User: Which surface of this Chitinophaga DUF2442 domain-containing protein does my antibody Fv cover?

Target: MKVEQYLIRVTYQGISREIPVKIEFKGEEHKISVDLDGTEICYERDEHDGLRAINHLEDFDPELLYRVGKGILERRP

Starting Fv: VH: QVQLVQSGAEVKKPGASVKVSCKAFGYRYTSDTSHWVRQAPGQGLEWVGWINPYTGDTRYAQKFQGRVTMTRDTSISTAYMELSRLRSDDTAVYYCARRNTQSFNLGRFYWGQGTMVTVSS VL: DIQMTQSPSSVSASVGDRVTIACQASQSSSFFLNWYQQRPGKAPQLLIYKINNLQSGVPSRFSGSGSGTDFTLTINSLQPEDFATYYCQQSYNGIWTFGGGTKLEIK

Predicted starting complex, target first:
Amino acid sequence: MKVEQYLIRVTYQGISREIPVKIEFKGEEHKISVDLDGTEICYERDEHDGLRAINHLEDFDPELLYRVGKGILERRP
Amino acid sequence: QVQLVQSGAEVKKPGASVKVSCKAFGYRYTSDTSHWVRQAPGQGLEWVGWINPYTGDTRYAQKFQGRVTMTRDTSISTAYMELSRLRSDDTAVYYCARRNTQSFNLGRFYWGQGTMVTVSS
Amino acid sequence: DIQMTQSPSSVSASVGDRVTIACQASQSSSFFLNWYQQRPGKAPQLLIYKINNLQSGVPSRFSGSGSGTDFTLTINSLQPEDFATYYCQQSYNGIWTFGGGTKLEIK
Repeated sequence: MKVEQYLIRVTYQGISREIPVKIEFKGEEHKISVDLDGTEICYERDEHDGLRAINHLEDFDPELLYRVGKGILERRP
Repeated sequence: QVQLVQSGAEVKKPGASVKVSCKAFGYRYTSDTSHWVRQAPGQGLEWVGWINPYTGDTRYAQKFQGRVTMTRDTSISTAYMELSRLRSDDTAVYYCARRNTQSFNLGRFYWGQGTMVTVSS
Repeated sequence: DIQMTQSPSSVSASVGDRVTIACQASQSSSFFLNWYQQRPGKAPQLLIYKINNLQSGVPSRFSGSGSGTDFTLTINSLQPEDFATYYCQQSYNGIWTFGGGTKLEIK
């Protein structure tokens, strides 16, 4: 298993935040997750080649989760 | 078009259990949370809980802890709510609702038509 | 536990009137506060999410405001289809709480 970790910069409600991203590689499969305020949020590809959060959906603003997904794609398409 | 279709009305005796289903049509993302909300006749809305159909995670209102179980079958896009040890004050319409949280329709909520559950001796 | 107190419990008004409905949370927080409309025999419908955002397809005569623990739904220039019951709802740590409802009746 290989692990890649880096920061992305996300602007939300006029405030810029650095968000830790982790990508875990297992063969040709990979798991994408972020650390939002100590909470691990997992992301998966959607049917439009975007990224969609799959857990903790009731704990965060959907707009924030959306912007984080966009930030991940901008750094690593 | 997204549509939530619930199972039909149920009549139960006190002490029994009921399982209500909610099937989603026109909606592919199984990760969006399925909420359950009930409404007794002439009363307000009461949240029962939610399930994340993708992860299987649940959260229940304190009032229903120990009596409610929410499950899902992702292969048929269906969420379930089972309420056990029924009492007459569980008589209500039970609604499912799903939230589209990301992508194109942020914040949109879809509701089922409701399932009347009547508990009487 | 969060409690939601909604007032008034009912209001009578005429077509064309301006109506305000108040909702108070027992605890101050930065949560999603939503407003729902429910017509008799129908499922609730989302009107406003995150305090002041109109759901798609909701007429502009509806508006939401507030902060902290005090929130308001305003309906300007009431129309016949607006006579229904209105609920506020809050989400906190994944737990939903509804207000008791406000029945809006024709005068």

Reply: It covers a largely acidic patch, running from strand residues E44, D46 and R52 through a loop containing I54 and E58 to a helix bearing E63. Numbering is sequential along each chain. All structures and binding outcomes here are computed predictions, not measurements.

User: Light-chain W96 only grazes target E58. Does W96->Y improve binding?

Reply: Yes, predicted binding goes up. Tyrosine rests against E58 and hydrogen-bonds to it, so its hydroxyl probably suits that carboxylate. Heavy-chain R59 and R99 also gain loop contacts. This becomes the parent, the running best on which trials build.

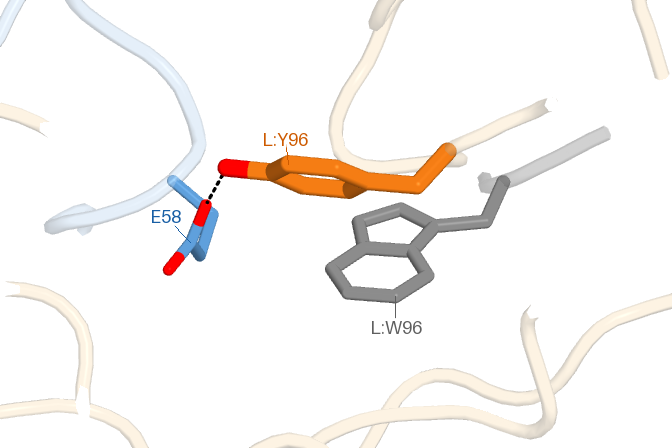
Light-chain W96->Y beside target E58, with the old side chain gray, the new orange and the target blue. Here and below, any dashes link polar atoms that lie close in one sampled model; the discussion ignores those that don't recur across predictions.

User: Light-chain F31 lies against target D59 and F60. Is binding gained or reduced with F31->E?

Reply: Neither, as modelled. Glutamate sits near the like charge of target D61, and heavy-chain R59 loses its salt bridge to target D59, apparently at little cost. The parent stays.

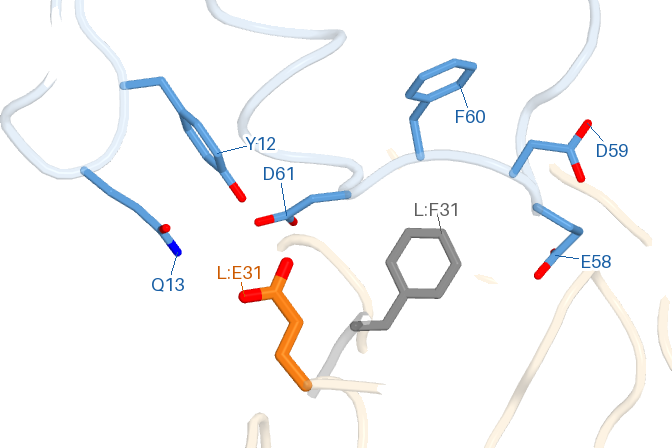
Light-chain F31->E near target D59, F60 and D61.

User: Heavy-chain S31 hydrogen-bonds to target R52. How does binding shift, if at all, with S31->E?

Reply: The prediction shifts downward. Glutamate forms a salt bridge with R52 but approaches target E47, while heavy-chain D32 and T101 lose their bonds to R52. Repulsion and displaced partners likely outweigh the new pairing.

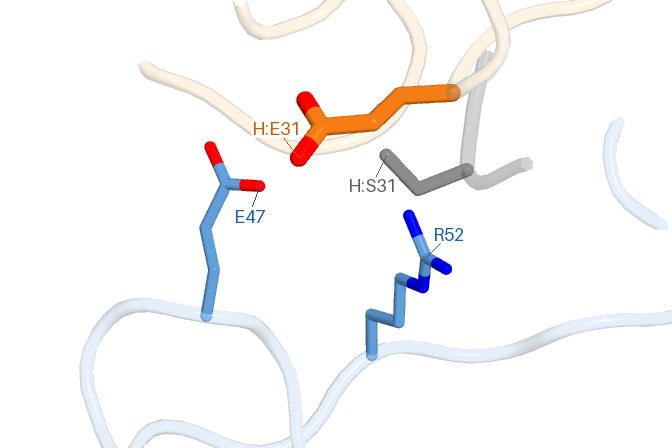
Heavy-chain S31->E with target E47 and R52.

User: Heavy-chain D32 pairs with target R52, heavy-chain Y54 contacts target E44 and I54, and light-chain F31 meets target D59 and F60. Rate D32->K, Y54->R and F31->V together.

Reply: Very harmful, according to the prediction. No reliable bound arrangement emerges. Lysine facing R52 may repel it, but this trial cannot separate the changes.

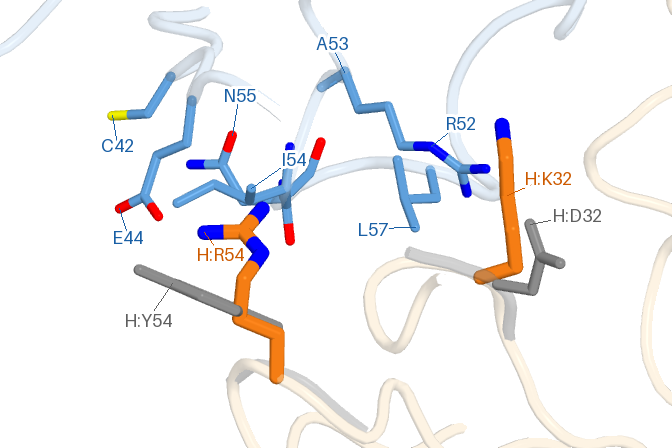
Heavy-chain Y54->R and D32->K, laid onto the parent's pose, near target E44, R52 and I54.

User: Heavy-chain T101 hydrogen-bonds to target R52. Say what T101->Y does to the interaction.

Reply: Nothing notable; the modelled interaction holds. Tyrosine bonds instead to target E58 and the L57 backbone, while heavy-chain R99 gives up some contact with both. It looks like an even trade, and the parent stays.

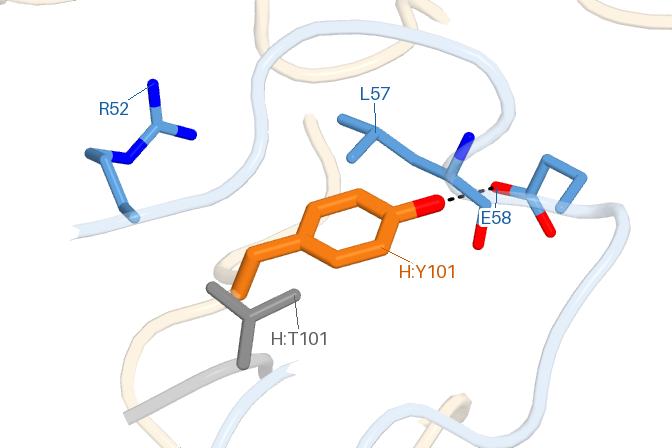
Heavy-chain T101->Y with target R52, L57 and E58.

User: Light-chain G94 brushes target E58. Does G94->K bind more poorly than the parent, as my colleague thinks?

Reply: Yes, predicted binding is far poorer, and the binder cannot be placed with confidence. Although lysine complements the nearby acid, this loop may need glycine's small size or flexibility.

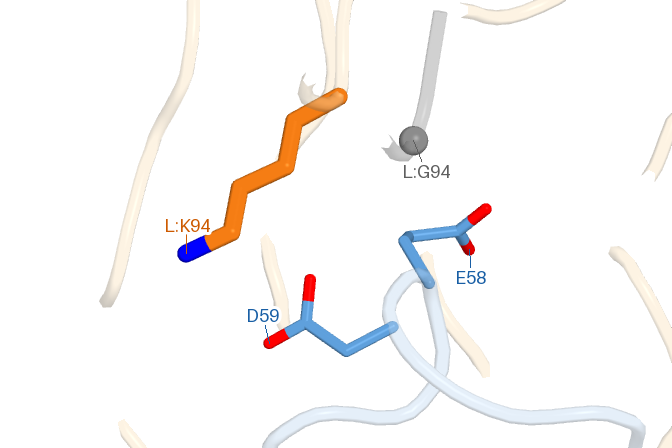
Light-chain G94->K near target E58 and D59.

User: Back to light-chain F31, against target D59 and F60. Does F31->I improve binding?

Reply: No, computed binding stays about the same, and the parent is kept. Isoleucine just skims target Q13. With glutamate also tolerated, the ring's contacts seem dispensable.

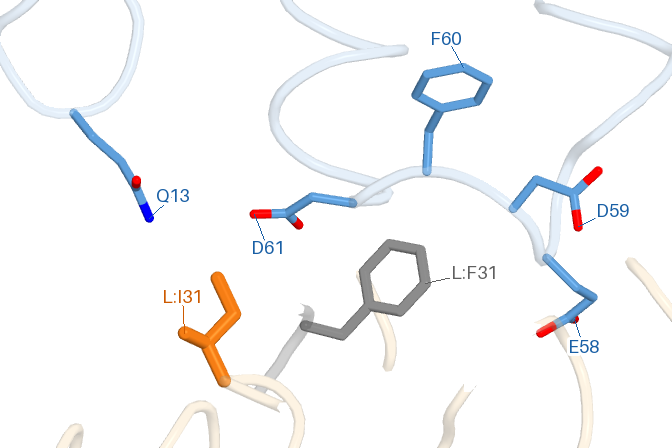
Light-chain F31->I with target Q13, D59 and F60.

User: Heavy-chain T33 hydrogen-bonds to target E58, heavy-chain R99 forms a salt bridge with it, and heavy-chain T101 bonds to target R52. Is binding gained or reduced with T33->I, R99->K and T101->V?

Reply: Sharply reduced in the prediction, with no dependable structure to inspect. Removing both hydroxyls and arginine's branched, charged tip plausibly dismantles a polar network, though no single change can be blamed.

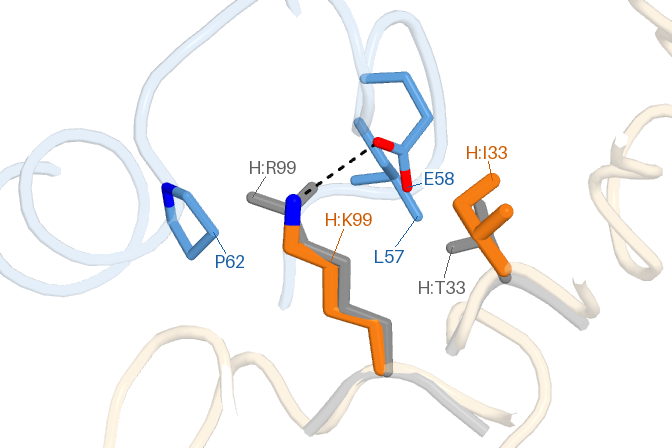
Heavy-chain R99->K and T33->I around target L57, E58 and P62.

User: Heavy-chain Y54 lies against target E44 and I54, hydrogen-bonding to E44. How does binding shift, if at all, with Y54->H?

Reply: It isn't predicted to shift. Histidine keeps the E44 bond and the I54 contact, which probably makes it an adequate substitute. The parent retains tyrosine.

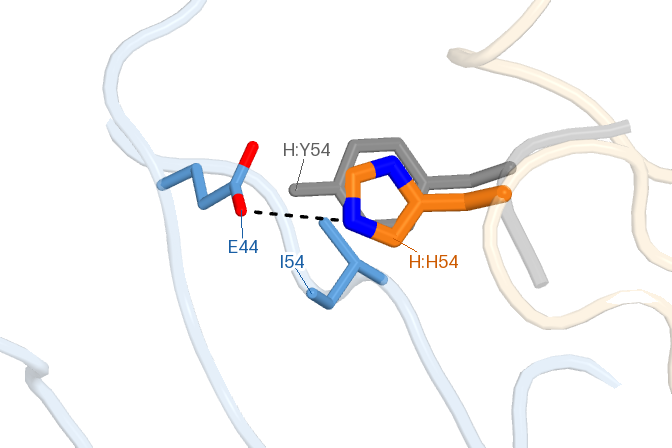
Heavy-chain Y54->H beside target E44 and I54.

User: Heavy-chain S31 still hydrogen-bonds to target R52. Rate S31->Y.

Reply: Beneficial, most likely: predicted binding improves. Tyrosine lies against R52, and an aromatic face may suit arginine's flat, charged group better than serine's small hydroxyl does. This is the new parent.

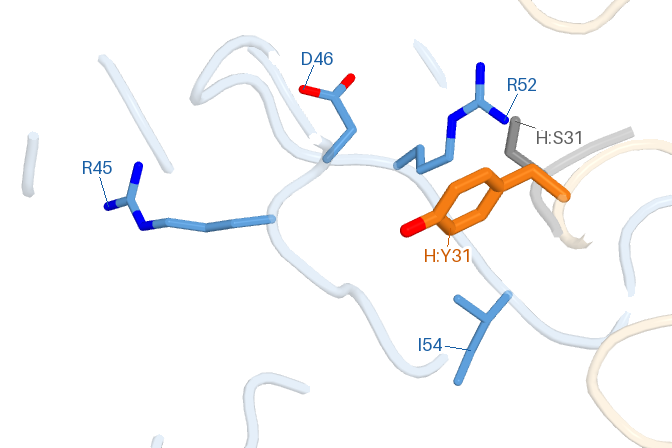
Heavy-chain S31->Y near target D46, R52 and I54.

User: Heavy-chain Y54 contacts target E44 and I54, heavy-chain T101 now only grazes target R52, and light-chain K50 forms salt bridges with target D61 and E63. Say what Y54->V, T101->Q and K50->H do together.

Reply: They greatly loosen the modelled interaction. Valine keeps only I54, glutamine brushes target L57 and P62, and histidine finds no lasting partner. Losing bonds to three acids is a plausible cause, but each change's share is unknown.

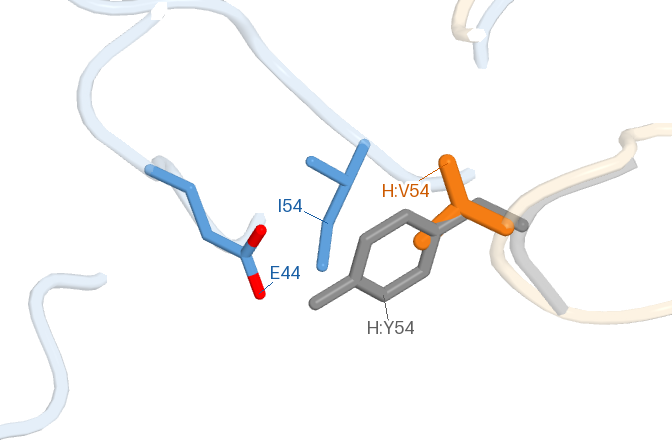
Heavy-chain Y54->V beside target E44 and I54.

User: Heavy-chain Y31 rests on target R52. My colleague expects Y31->N to bind more poorly. Is that so?

Reply: Yes, the prediction agrees. Asparagine still touches R52 and adds a hydrogen bond to the target's A53 backbone, but that apparently cannot replace the ring's broad surface.

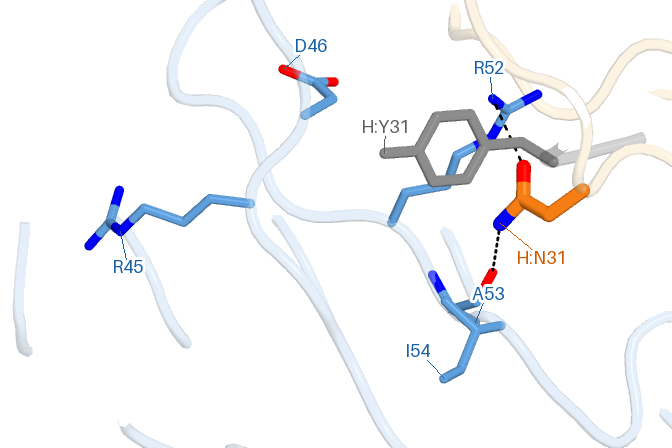
Heavy-chain Y31->N with target R52 and A53.

User: Light-chain G94 lightly touches target E58 and D59. Does G94->R improve binding?

Reply: No, it is predicted to bind worse. Arginine contacts both acids and forms a salt bridge with D59, so the contacts don't explain the loss. As with lysine, a long side chain may strain this loop.

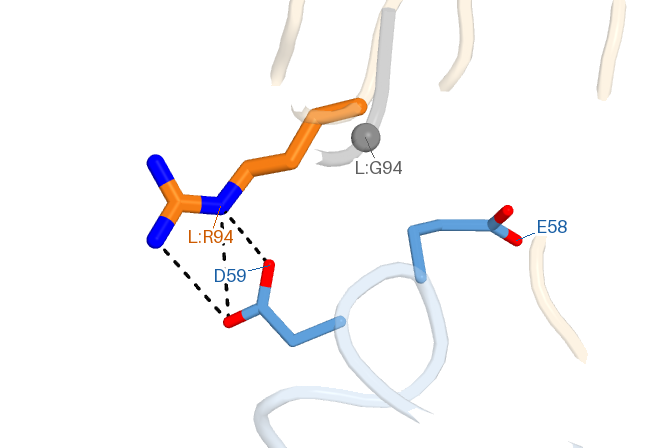
Light-chain G94->R near target E58 and D59.

User: Heavy-chain Y31 meets target R52, heavy-chain Y54 meets target E44 and I54, and heavy-chain T55 meets target N55. Is binding gained or reduced with Y31->F, Y54->N and T55->I?

Reply: Gained, as modelled, and all three enter the parent. Phenylalanine spreads across target E44, D46, R52 and I54. Asparagine gives up E44 but touches I54 and bonds to its backbone, while isoleucine keeps the N55 contact. Heavy-chain T33 and N52 also settle against target L57. A closer overall fit may explain the gain, which belongs to the set.

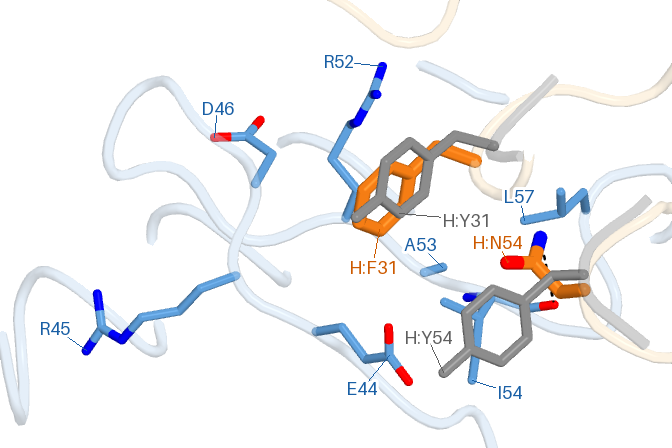
Heavy-chain Y31->F and Y54->N among target E44, D46, R52 and I54.

User: Heavy-chain S103 sits against target Y66. How does binding shift, if at all, with S103->T?

Reply: It shifts downward in the prediction. Threonine makes no consistent target contact, and heavy-chain L106 also loses Y66. The extra methyl group may disturb how this loop meets the helix.

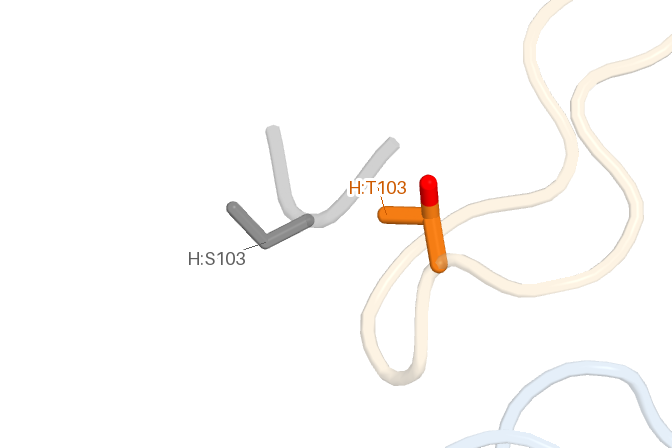
Heavy-chain S103->T, with the parent laid onto the new pose and no target residue close enough to draw.

User: Heavy-chain F31 covers target E44, D46, R52 and I54. Rate F31->S.

Reply: Harmful, most likely: computed binding falls. Serine touches only R52, and heavy-chain D32 and T101 lose their bonds to that arginine. The ring probably both covers the strand surface and steadies R52 for its other partners.

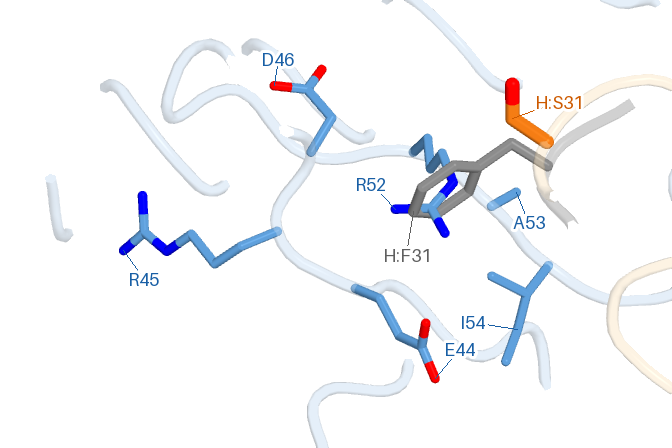
Heavy-chain F31->S among target E44, D46, R52 and I54.

User: Which design comes out best overall?

Reply: The one carrying light-chain W96->Y and heavy-chain S31->F, Y54->N and T55->I. It is predicted to bind far better than the start, with moderate confidence in the modelled interface.

Final Fv: VH: QVQLVQSGAEVKKPGASVKVSCKAFGYRYTFDTSHWVRQAPGQGLEWVGWINPNIGDTRYAQKFQGRVTMTRDTSISTAYMELSRLRSDDTAVYYCARRNTQSFNLGRFYWGQGTMVTVSS VL: DIQMTQSPSSVSASVGDRVTIACQASQSSSFFLNWYQQRPGKAPQLLIYKINNLQSGVPSRFSGSGSGTDFTLTINSLQPEDFATYYCQQSYNGIYTFGGGTKLEIK

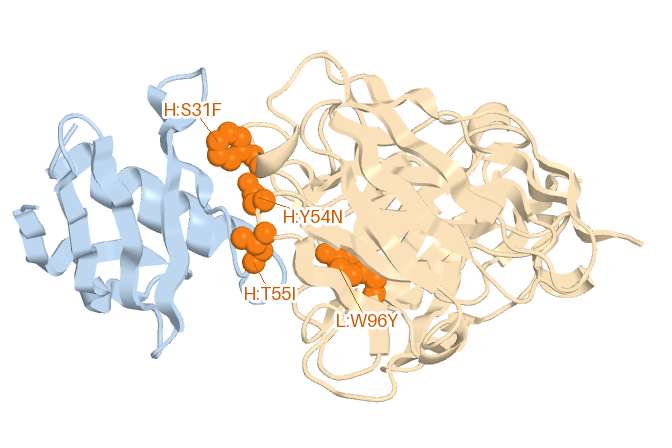
The final complex, with the target pale blue, the binder pale orange and side chains differing from the start as orange spheres.

User: What does this target want from a binder?

Reply: The predictions favor surrounding target E58 with hydrogen-bond donors and positive charge: heavy-chain T33, H35 and R99, plus light-chain Y96. At target R52, they favor an aromatic ring at heavy-chain 31 beside acidic D32 and polar T101. Heavy-chain N52 and N54 supply amides to the target's I54 backbone, light-chain K50 supplies positive charge to target D61 and E63, and small heavy-chain S103 and hydrophobic L106 meet target Y66. Light-chain 31 appears tolerant.

They argue against long basic side chains at light-chain 94, glutamate or small polar residues at heavy-chain 31, threonine at heavy-chain 103, and replacing several polar partners at once. An added salt bridge alone does not ensure better predicted binding here.